Interviewer: The site is a helix and neighbouring loop on a DUF982 domain-containing protein from Nitrobacteraceae, where acidic side chains lie among hydrophobic ones. How does an antibody Fv cover such a surface while satisfying the charges it takes out of water?

The target: MAWSDRFSDPIQIPNGDRIETLRDAGAYIARLPNCEYKTDAWRTATHLLIEAAEGAVSVELARFAILQAFAVEREKETLAL

The starting Fv: VH: QVQLQESGPGLVKPSETLSLTCTVSGFSISGSIWHWVRQAPGKGLEWLGVIGSSGGTEYNTPFTSRLTISVDTSKNQFSLKLSSVTAADTAVYYCARSESFTIAHWGQGTLVTVSS VL: EIVLTQSPDFQSVTPKEKVTITCRASQSVDTSLHWYQQKPDQSPKLLIKHASTLQSGIPSRFSGSGSGTDFTLTINSLEAEDAATYYCQQSRRSPRTFGQGTKLEIK

In silico complex, binder last:
């Protein structure tokens, strides 16, 4: 199990810690509210994170999916204004 | 019941672009991981790449310069484009879905012949 | 890239016999090794996942074993319908790779 594997660049959480490892990403996702965790973007990120921890895909594919999930959240916040 | 169906031209000229679409029914493409695999006539299986529904891709090394996999969640489809094809790209092309780290749900496959 | 080498490439077998197919990985894949059956003009079908877990709907005459670099697919009492090509596939390292295949024919 490669949960200690590192992203090439950490993911910075606004008002929070940096996500440096696959484990850090998993911990962050596990703390998400149900309304966020169930979104298509976060579901995809979760699947790719688990695949990367197994070694079946690269850690960078998981990183991309997490960044896309944050981008979707940011866009939703802008439109709700 | 998940069903996957490949579609696209069965004949492509050398140097042109091979283009295929996989239509998924019975299951949402969102939140899952999708593969393309090919098999040259009389040969074994060759993994081409994978796409997540958010658009992230990963390709097998020989194909990184020629292969593009894309997804259209509104149509429940994902697609393959392989540029600059040669006779070596003649194969049956399968689309497939991951399940528990395996490639468990396969389309029927479509033969693409690269010929003048 | 992890290379998977199957043995034998081809085997002609009599119904009811026990058949053993091996898959050797160029480096450890732990238990992330899966087996597929492909009959002529059909899509591959998942048989065994994670080295030894039988996929739902697959007959119990199929079994798998191994870990690390050496894996075995066993058909305990071959049926005529088992004439097919069998592939191992690893998911421990990207890119996913397949063995070259083992073709079984009925005598």
């Amino acid at each position: 199990m490669a949960w200690s594997d590192r992203f090439s660049d950490p993911i910075q959480i606004p008002n929070g810690d940096r996500i440096e490892t696959l484990r850090d990403a998993g911990a962050y996702i596990a703390r998400l509210p149900n309304c966020e965790y169930k979104t298509d973007a976060w579901r995809t990120a979760t699947h790719l994170l688990i695949e990367a921890a197994e070694g079946a895909v690269s850690v960078e594919l998981a990183r991309f999916a997490i960044l896309q999930a944050f981008a979707v959240e940011r866009e939703k916040e802008t439109l709700a204004l | 019941q998940v069903q996957l169906q490949e579609s696209g031209p069965g004949l492509v000229k050398p140097s042109e672009t091979l283009s295929l679409t996989c239509t998924v029914s019975g299951f949402s493409i969102s939140g899952s991981i999708w593969h393309w695999v090919r098999q040259a006539p009389g040969k074994g299986l060759e993994w081409l790449g994978v796409i997540g529904s958010s658009g992230g891709t990963e390709y097998n090394t020989p194909f990184t310069s020629r292969l593009t996999i894309s997804v259209d969640t509104s149509k429940n489809q994902f697609s393959l484009k392989l540029s600059s094809v040669t006779a070596a790209d003649t194969a049956v092309y399968y689309c497939a879905r991951s399940e528990s780290f395996t490639i468990a749900h396969w389309g029927q496959g479509t033969l693409v012949t690269v010929s003048s | 890239e992890i290379v998977l080498t199957q043995s034998p490439d081809f085997q002609s077998v009599t119904p009811k016999e026990k058949v053993t197919i091996t898959c050797r990985a160029s480096q450890s894949v732990d238990t992330s090794l899966h087996w597929y059956q492909q009959k002529p003009d059909q899509s591959p079908k998942l048989l065994i996942k994670h080295a030894s877990t039988l996929q739902s709907g697959i007959p119990s005459r199929f079994s798998g074993s191994g870990s690390g670099t050496d894996f075995t697919l066993t058909i305990n009492s071959l049926e005529a319908e088992d004439a097919a090509t069998y592939y191992c596939q690893q998911s421990r390292r990207s890119p996913r790779t397949f063995g070259q295949g083992t073709k079984l024919e009925i005598k």

Designer: Comparing mutants with the incumbent, the best design so far, offers clues. Every structure and binding change here is a computational prediction, not an observation. Numbering runs sequentially along each chain and follows no antibody scheme.

Interviewer: Heavy-chain Gly56 in CDR-H2 grazes target Leu61 and Phe64, while heavy-chain Phe101 in CDR-H3 rests against target Ile50, Glu51 and Glu54. What affinity change is expected from Gly56Phe with Phe101Tyr?

Designer: A predicted decrease, so the starting design stays. No reliable pose emerges. Added bulk may crowd the interface, but neither edit can be blamed alone.

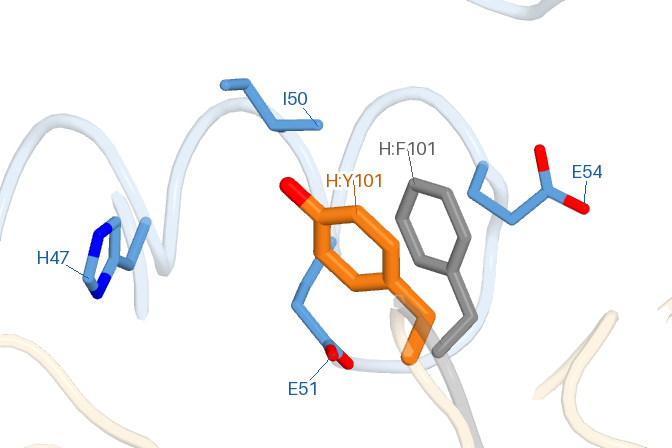
Heavy-chain Phe101Tyr is overlaid on the incumbent's pose, with the old side chain gray, the new one orange, and target His47, Ile50, Glu51 and Glu54 blue. Dashes in these pictures mark polar contacts in a single prediction; only those that persist from model to model count as bonds in the text.

Interviewer: Light-chain Ser32 in CDR-L1 hydrogen-bonds to target Glu54, which heavy-chain Phe101 also touches. Might light-chain Ser32Lys with heavy-chain Phe101His bind more poorly?

Designer: Yes, poorer binding is expected. Lysine near glutamate sounds attractive, but without a dependable structure the cause remains open.

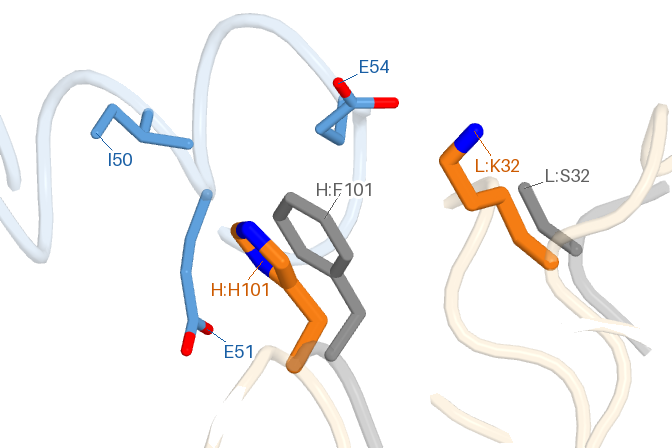
Heavy-chain Phe101His and light-chain Ser32Lys appear with target Ile50, Glu51 and Glu54.

Interviewer: In CDR-H1, the backbone of heavy-chain Gly31 hydrogen-bonds to target Thr44 and His47. Suppose Gly31Tyr comes with heavy-chain Phe101Ser, which removes the ring beside the target glutamates. What happens to binding?

Designer: It likely improves, and this mutant becomes the incumbent. Tyr31 keeps the backbone bond to His47 and leans on target Arg43. Ser101 hydrogen-bonds to target Glu54, and heavy-chain Ser98 to target Glu51. Light-chain Ser32 and Arg92 lose their bonds to Glu54, and heavy-chain Ile33 leaves His47. Hydroxyls may suit these carboxylates better than a ring does, though the two edits are not separated.

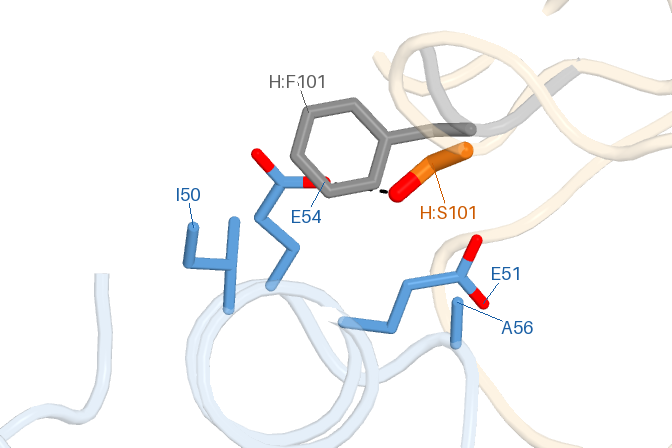
Heavy-chain Phe101Ser appears with target Ile50, Glu51, Glu54 and Ala56.

Interviewer: Heavy-chain Ser101 now holds target Glu54, and light-chain Ser91 in CDR-L3 bonds backbone to backbone with target Ala56. Is Ser101Phe with Ser91Tyr worth synthesizing for tighter binding?

Designer: No, it is predicted to bind far worse, and its pose is uncertain. Phenylalanine cannot make serine's side-chain bond, and tyrosine may push the target loop away.

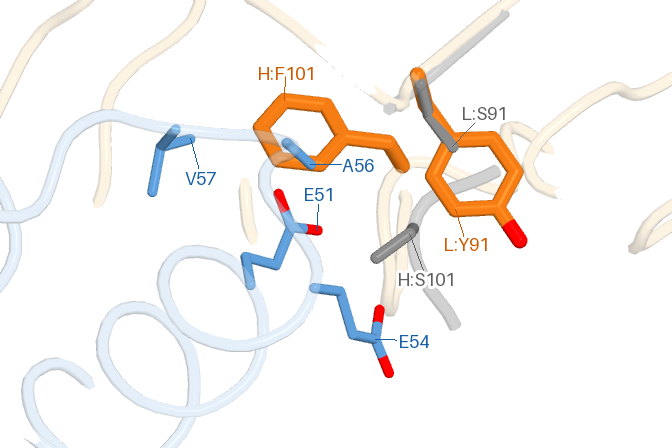
Heavy-chain Ser101Phe and light-chain Ser91Tyr are overlaid on the incumbent's pose beside target Glu51, Glu54, Ala56 and Val57.

Interviewer: Heavy-chain Ser32 only brushes target His47. How is affinity expected to change with Ser32Glu?

Designer: It is predicted to rise, so the edit is carried forward. Glu32 still hardly meets His47, but heavy-chain Ile33 regains its contact there. Heavy-chain Ser30 trades a hydrogen bond to target Asp40 for a backbone bond to target Thr44. The benefit may be indirect, through a resettling of CDR-H1.

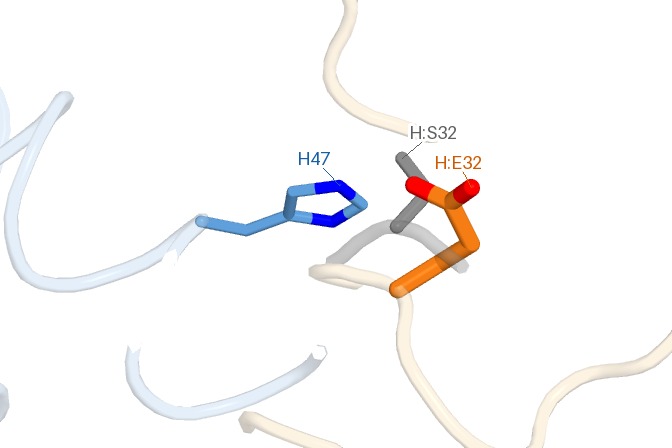
Heavy-chain Ser32Glu appears with target His47.

Interviewer: Heavy-chain Ser53 hydrogen-bonds to target Thr44, and heavy-chain Gly55 skims target Phe64. Might Ser53Ile with Gly55Tyr weaken binding?

Designer: Yes, much weaker binding is expected, with no trustworthy pose. Isoleucine removes the bonding hydroxyl, and tyrosine may strain a turn that suits glycine. Either could be responsible.

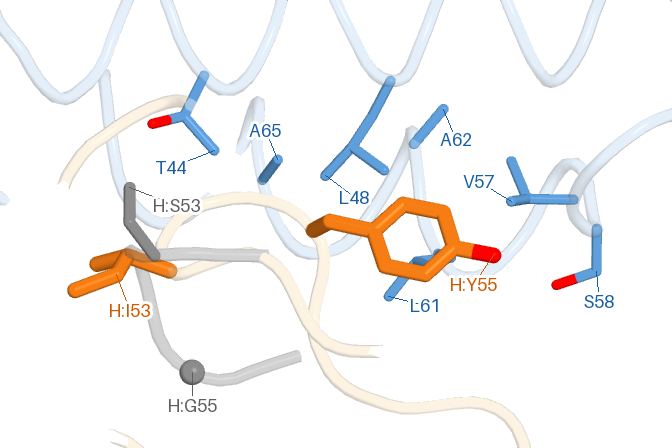
Heavy-chain Ser53Ile and Gly55Tyr are overlaid on the incumbent's pose near target Thr44, Leu48, Val57 and Leu61.

Interviewer: Heavy-chain Ser30 lies against target Asp40, with its backbone bonded to target Thr44. Suppose Ser30Tyr is introduced. What follows?

Designer: Predicted binding weakens sharply. Yet Tyr30 keeps both interactions, and heavy-chain Tyr31 gains a hydrogen bond to Asp40. The contacts do not explain this loss.

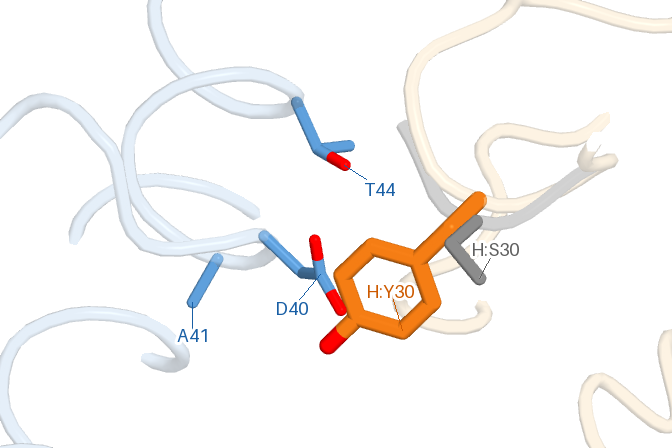
Heavy-chain Ser30Tyr appears with target Asp40, Ala41 and Thr44.

Interviewer: Light-chain Asp30 in CDR-L1 has no persistent contact with the target. Is Asp30Ser worth making for higher affinity?

Designer: No, it is expected to bind worse. Serine makes no lasting contact either, so any effect on loop shape or longer-range electrostatics is conjecture.

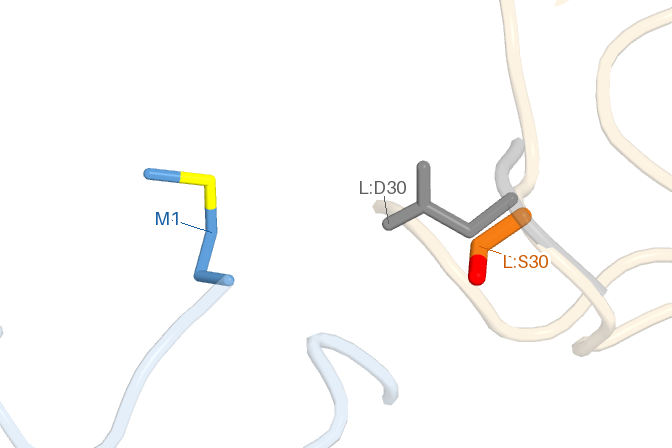
Light-chain Asp30Ser appears with target Met1.

Interviewer: Heavy-chain Ile33 nestles against target His47, Leu48 and Glu51. Light-chain Arg96 forms a salt bridge with that glutamate and touches target Ala56. What is the expected affinity change for Ile33Arg with Arg96Leu?

Designer: A large predicted decrease, without a credible pose. Leucine cannot keep the salt bridge, and the new arginine probably fits poorly where isoleucine sits. Their shares of the loss are unknown.

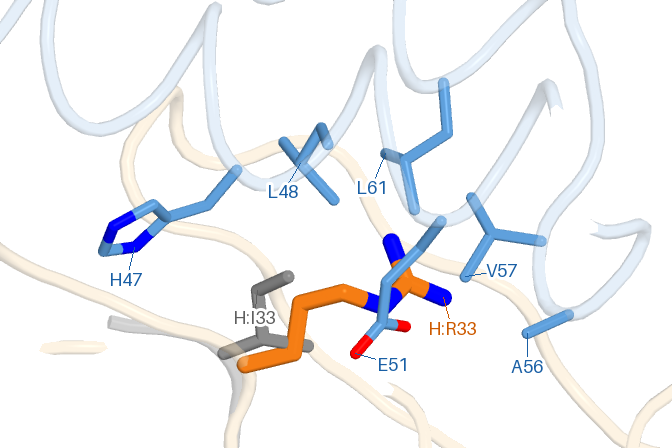
Heavy-chain Ile33Arg is overlaid on the incumbent's pose near target His47, Leu48, Glu51 and Ala56.

Interviewer: Might heavy-chain Ile33Lys alone, at that same contact with target His47, Leu48 and Glu51, bind more poorly?

Designer: Yes, far poorer binding is expected. The geometry is unresolved, but this mutant isolates the position. Burying a charge beside Leu48 plausibly costs more than Glu51 can repay.

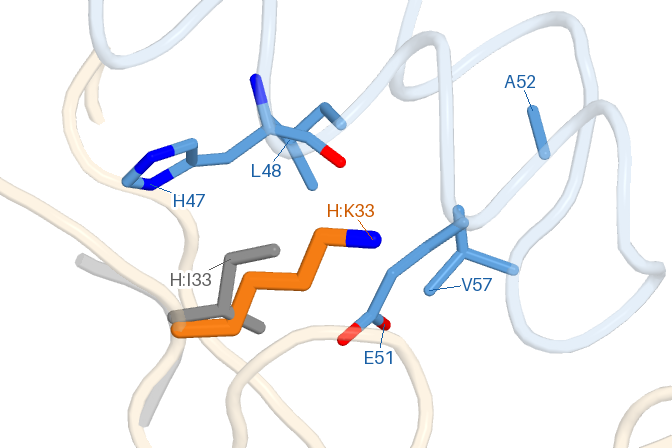
Heavy-chain Ile33Lys is overlaid on the incumbent's pose near target His47, Leu48, Glu51, Ala52 and Val57.

Interviewer: Heavy-chain Tyr31 now rests on target Asp40 and Arg43, with a backbone bond to target His47. Heavy-chain Ser54 contacts target Gln68. Suppose Tyr31Gly and Ser54Gly go in together. How does binding respond?

Designer: It is predicted to improve, giving a new incumbent. The restored Gly31 bonds through its backbone to target Thr44 and His47, while Gly54 only grazes target Thr44, Phe64 and Gln68. Heavy-chain Glu32 gains a salt bridge with Arg43, and heavy-chain Ser30 loses its bond to Thr44. Removing the ring may free Arg43 for that pairing, though Gly54 could also help by relaxing CDR-H2.

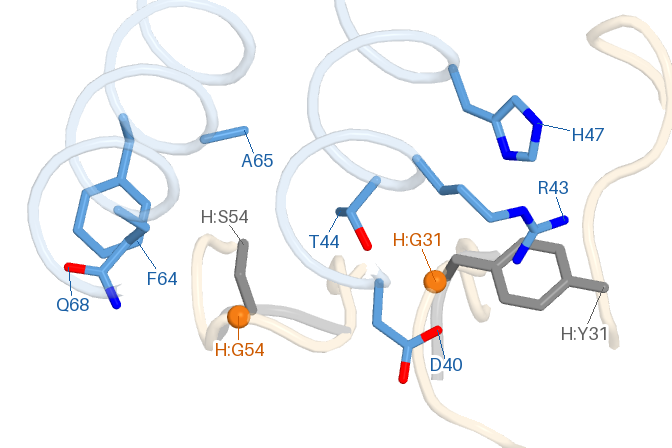
Heavy-chain Tyr31Gly and Ser54Gly appear with target Asp40, Arg43, Thr44, His47, Phe64 and Gln68.

Interviewer: Heavy-chain Gly56 scarcely reaches target Leu61 and Phe64. What change in affinity should Gly56Gln bring?

Designer: None to speak of is predicted, so the incumbent stays. Gln56 lies against target Leu48, Leu61, Phe64, Ala65 and Gln68, hydrogen-bonding to the last. Heavy-chain Ser30 adds a backbone bond to target Arg43. The cost of ordering and desolvating glutamine may cancel these gains.

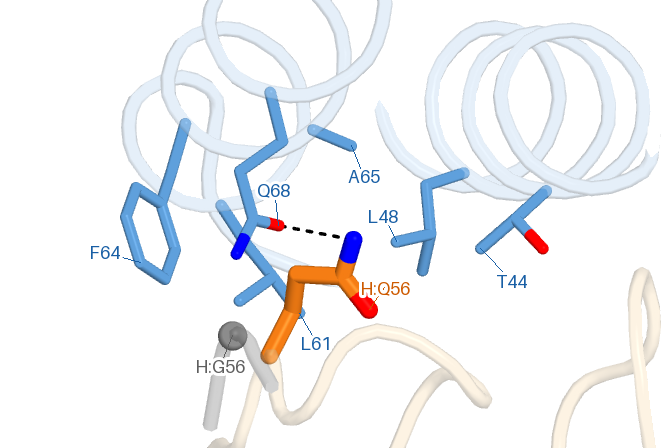
Heavy-chain Gly56Gln appears with target Leu48, Leu61, Phe64, Ala65 and Gln68.

Interviewer: Heavy-chain Gly52 lightly touches target Thr44 and Leu48, and heavy-chain Ser101 bonds to target Glu54. Does Gly52Gln with Ser101Tyr merit synthesis if I want tighter binding?

Designer: No, computed binding is far worse, and no convincing arrangement emerges. Both edits enlarge small residues close to the target helix, so crowding at either is plausible.

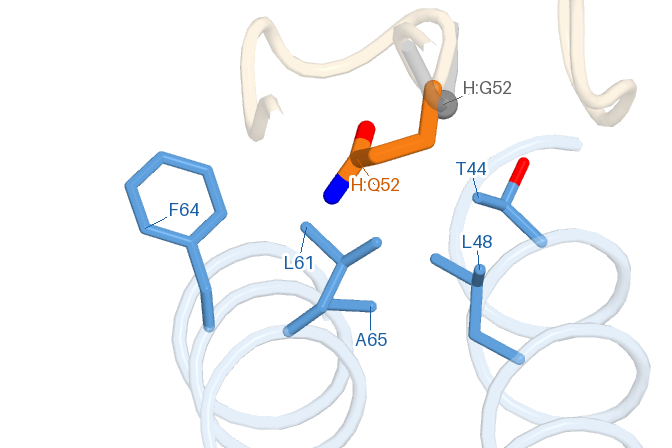
Heavy-chain Gly52Gln appears with target Thr44, Leu48, Leu61, Phe64 and Ala65.

Interviewer: Heavy-chain Ser98 in CDR-H3 hydrogen-bonds to target Glu51. Might Ser98Lys bind less well?

Designer: Yes, a large loss is expected, though the pose is unclear. Glu51 already pairs with light-chain Arg96, so there may be little room for another long, positive side chain.

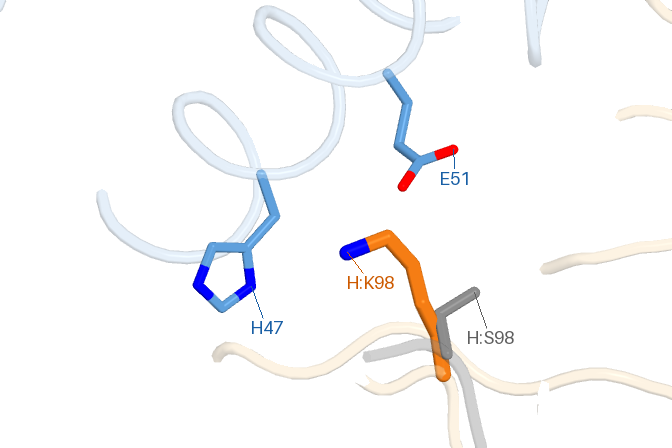
Heavy-chain Ser98Lys appears with target His47 and Glu51.

Interviewer: Heavy-chain Glu32 pairs with target Arg43. Heavy-chain Glu58 lies along target Val57 and Ser58, bonding to that serine's backbone and side chain. Suppose Glu32His and Glu58Asn are combined. What becomes of binding?

Designer: It is predicted to weaken greatly, with no well-defined pose. Two carboxylates with specific partners disappear at once, and either loss could matter.

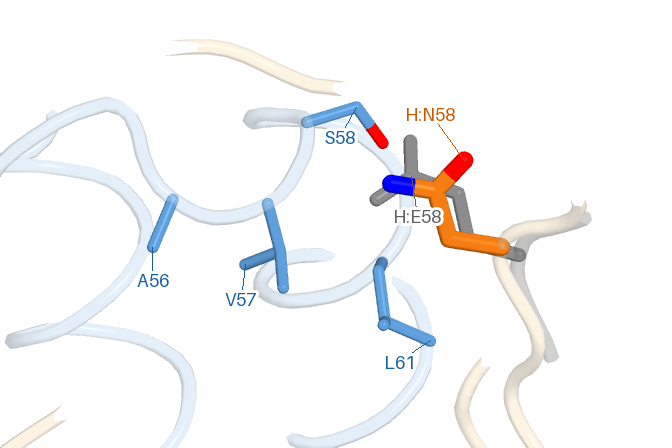
Heavy-chain Glu58Asn is overlaid on the incumbent's pose near target Ala56, Val57, Ser58 and Leu61.

Interviewer: Which design is best overall?

Designer: The one carrying heavy-chain Ser32Glu, Ser54Gly and Phe101Ser. Its predicted binding is far better than the starting design's, and confidence in its modelled interface is moderate.

Its sequence: VH: QVQLQESGPGLVKPSETLSLTCTVSGFSISGEIWHWVRQAPGKGLEWLGVIGSGGGTEYNTPFTSRLTISVDTSKNQFSLKLSSVTAADTAVYYCARSESSTIAHWGQGTLVTVSS VL: EIVLTQSPDFQSVTPKEKVTITCRASQSVDTSLHWYQQKPDQSPKLLIKHASTLQSGIPSRFSGSGSGTDFTLTINSLEAEDAATYYCQQSRRSPRTFGQGTKLEIK

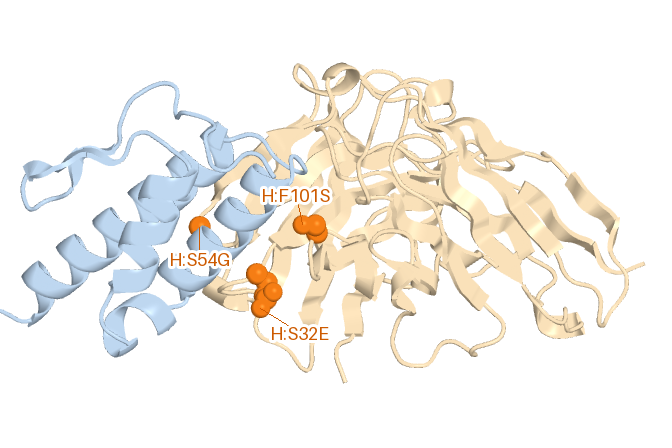
The final complex shows the target in pale blue, the binder in pale orange, and side chains that differ from the start as orange spheres.

Interviewer: So what does this target want from a binder?

Designer: The predictions favor well-placed partners for its charges: heavy-chain Glu32 for target Arg43, light-chain Arg96 and heavy-chain Ser98 for target Glu51, and heavy-chain Ser101 for target Glu54. Hydrophobic heavy-chain Ile33 covers target His47 and Leu48, while the heavy-chain Gly31 backbone and Ser53 hydroxyl bond to the same helix. The target loop is held by heavy-chain Glu58 and by backbone bonds from light-chain Ser91, Arg93 and Ser94.

They also favor keeping light-chain Asp30 and small residues at heavy-chain positions 52 to 55 and 101, although the evidence on size comes from paired edits. They argue against tyrosine at heavy-chain position 30 and against lysine at heavy-chain positions 33 and 98, however inviting the nearby target glutamate looks.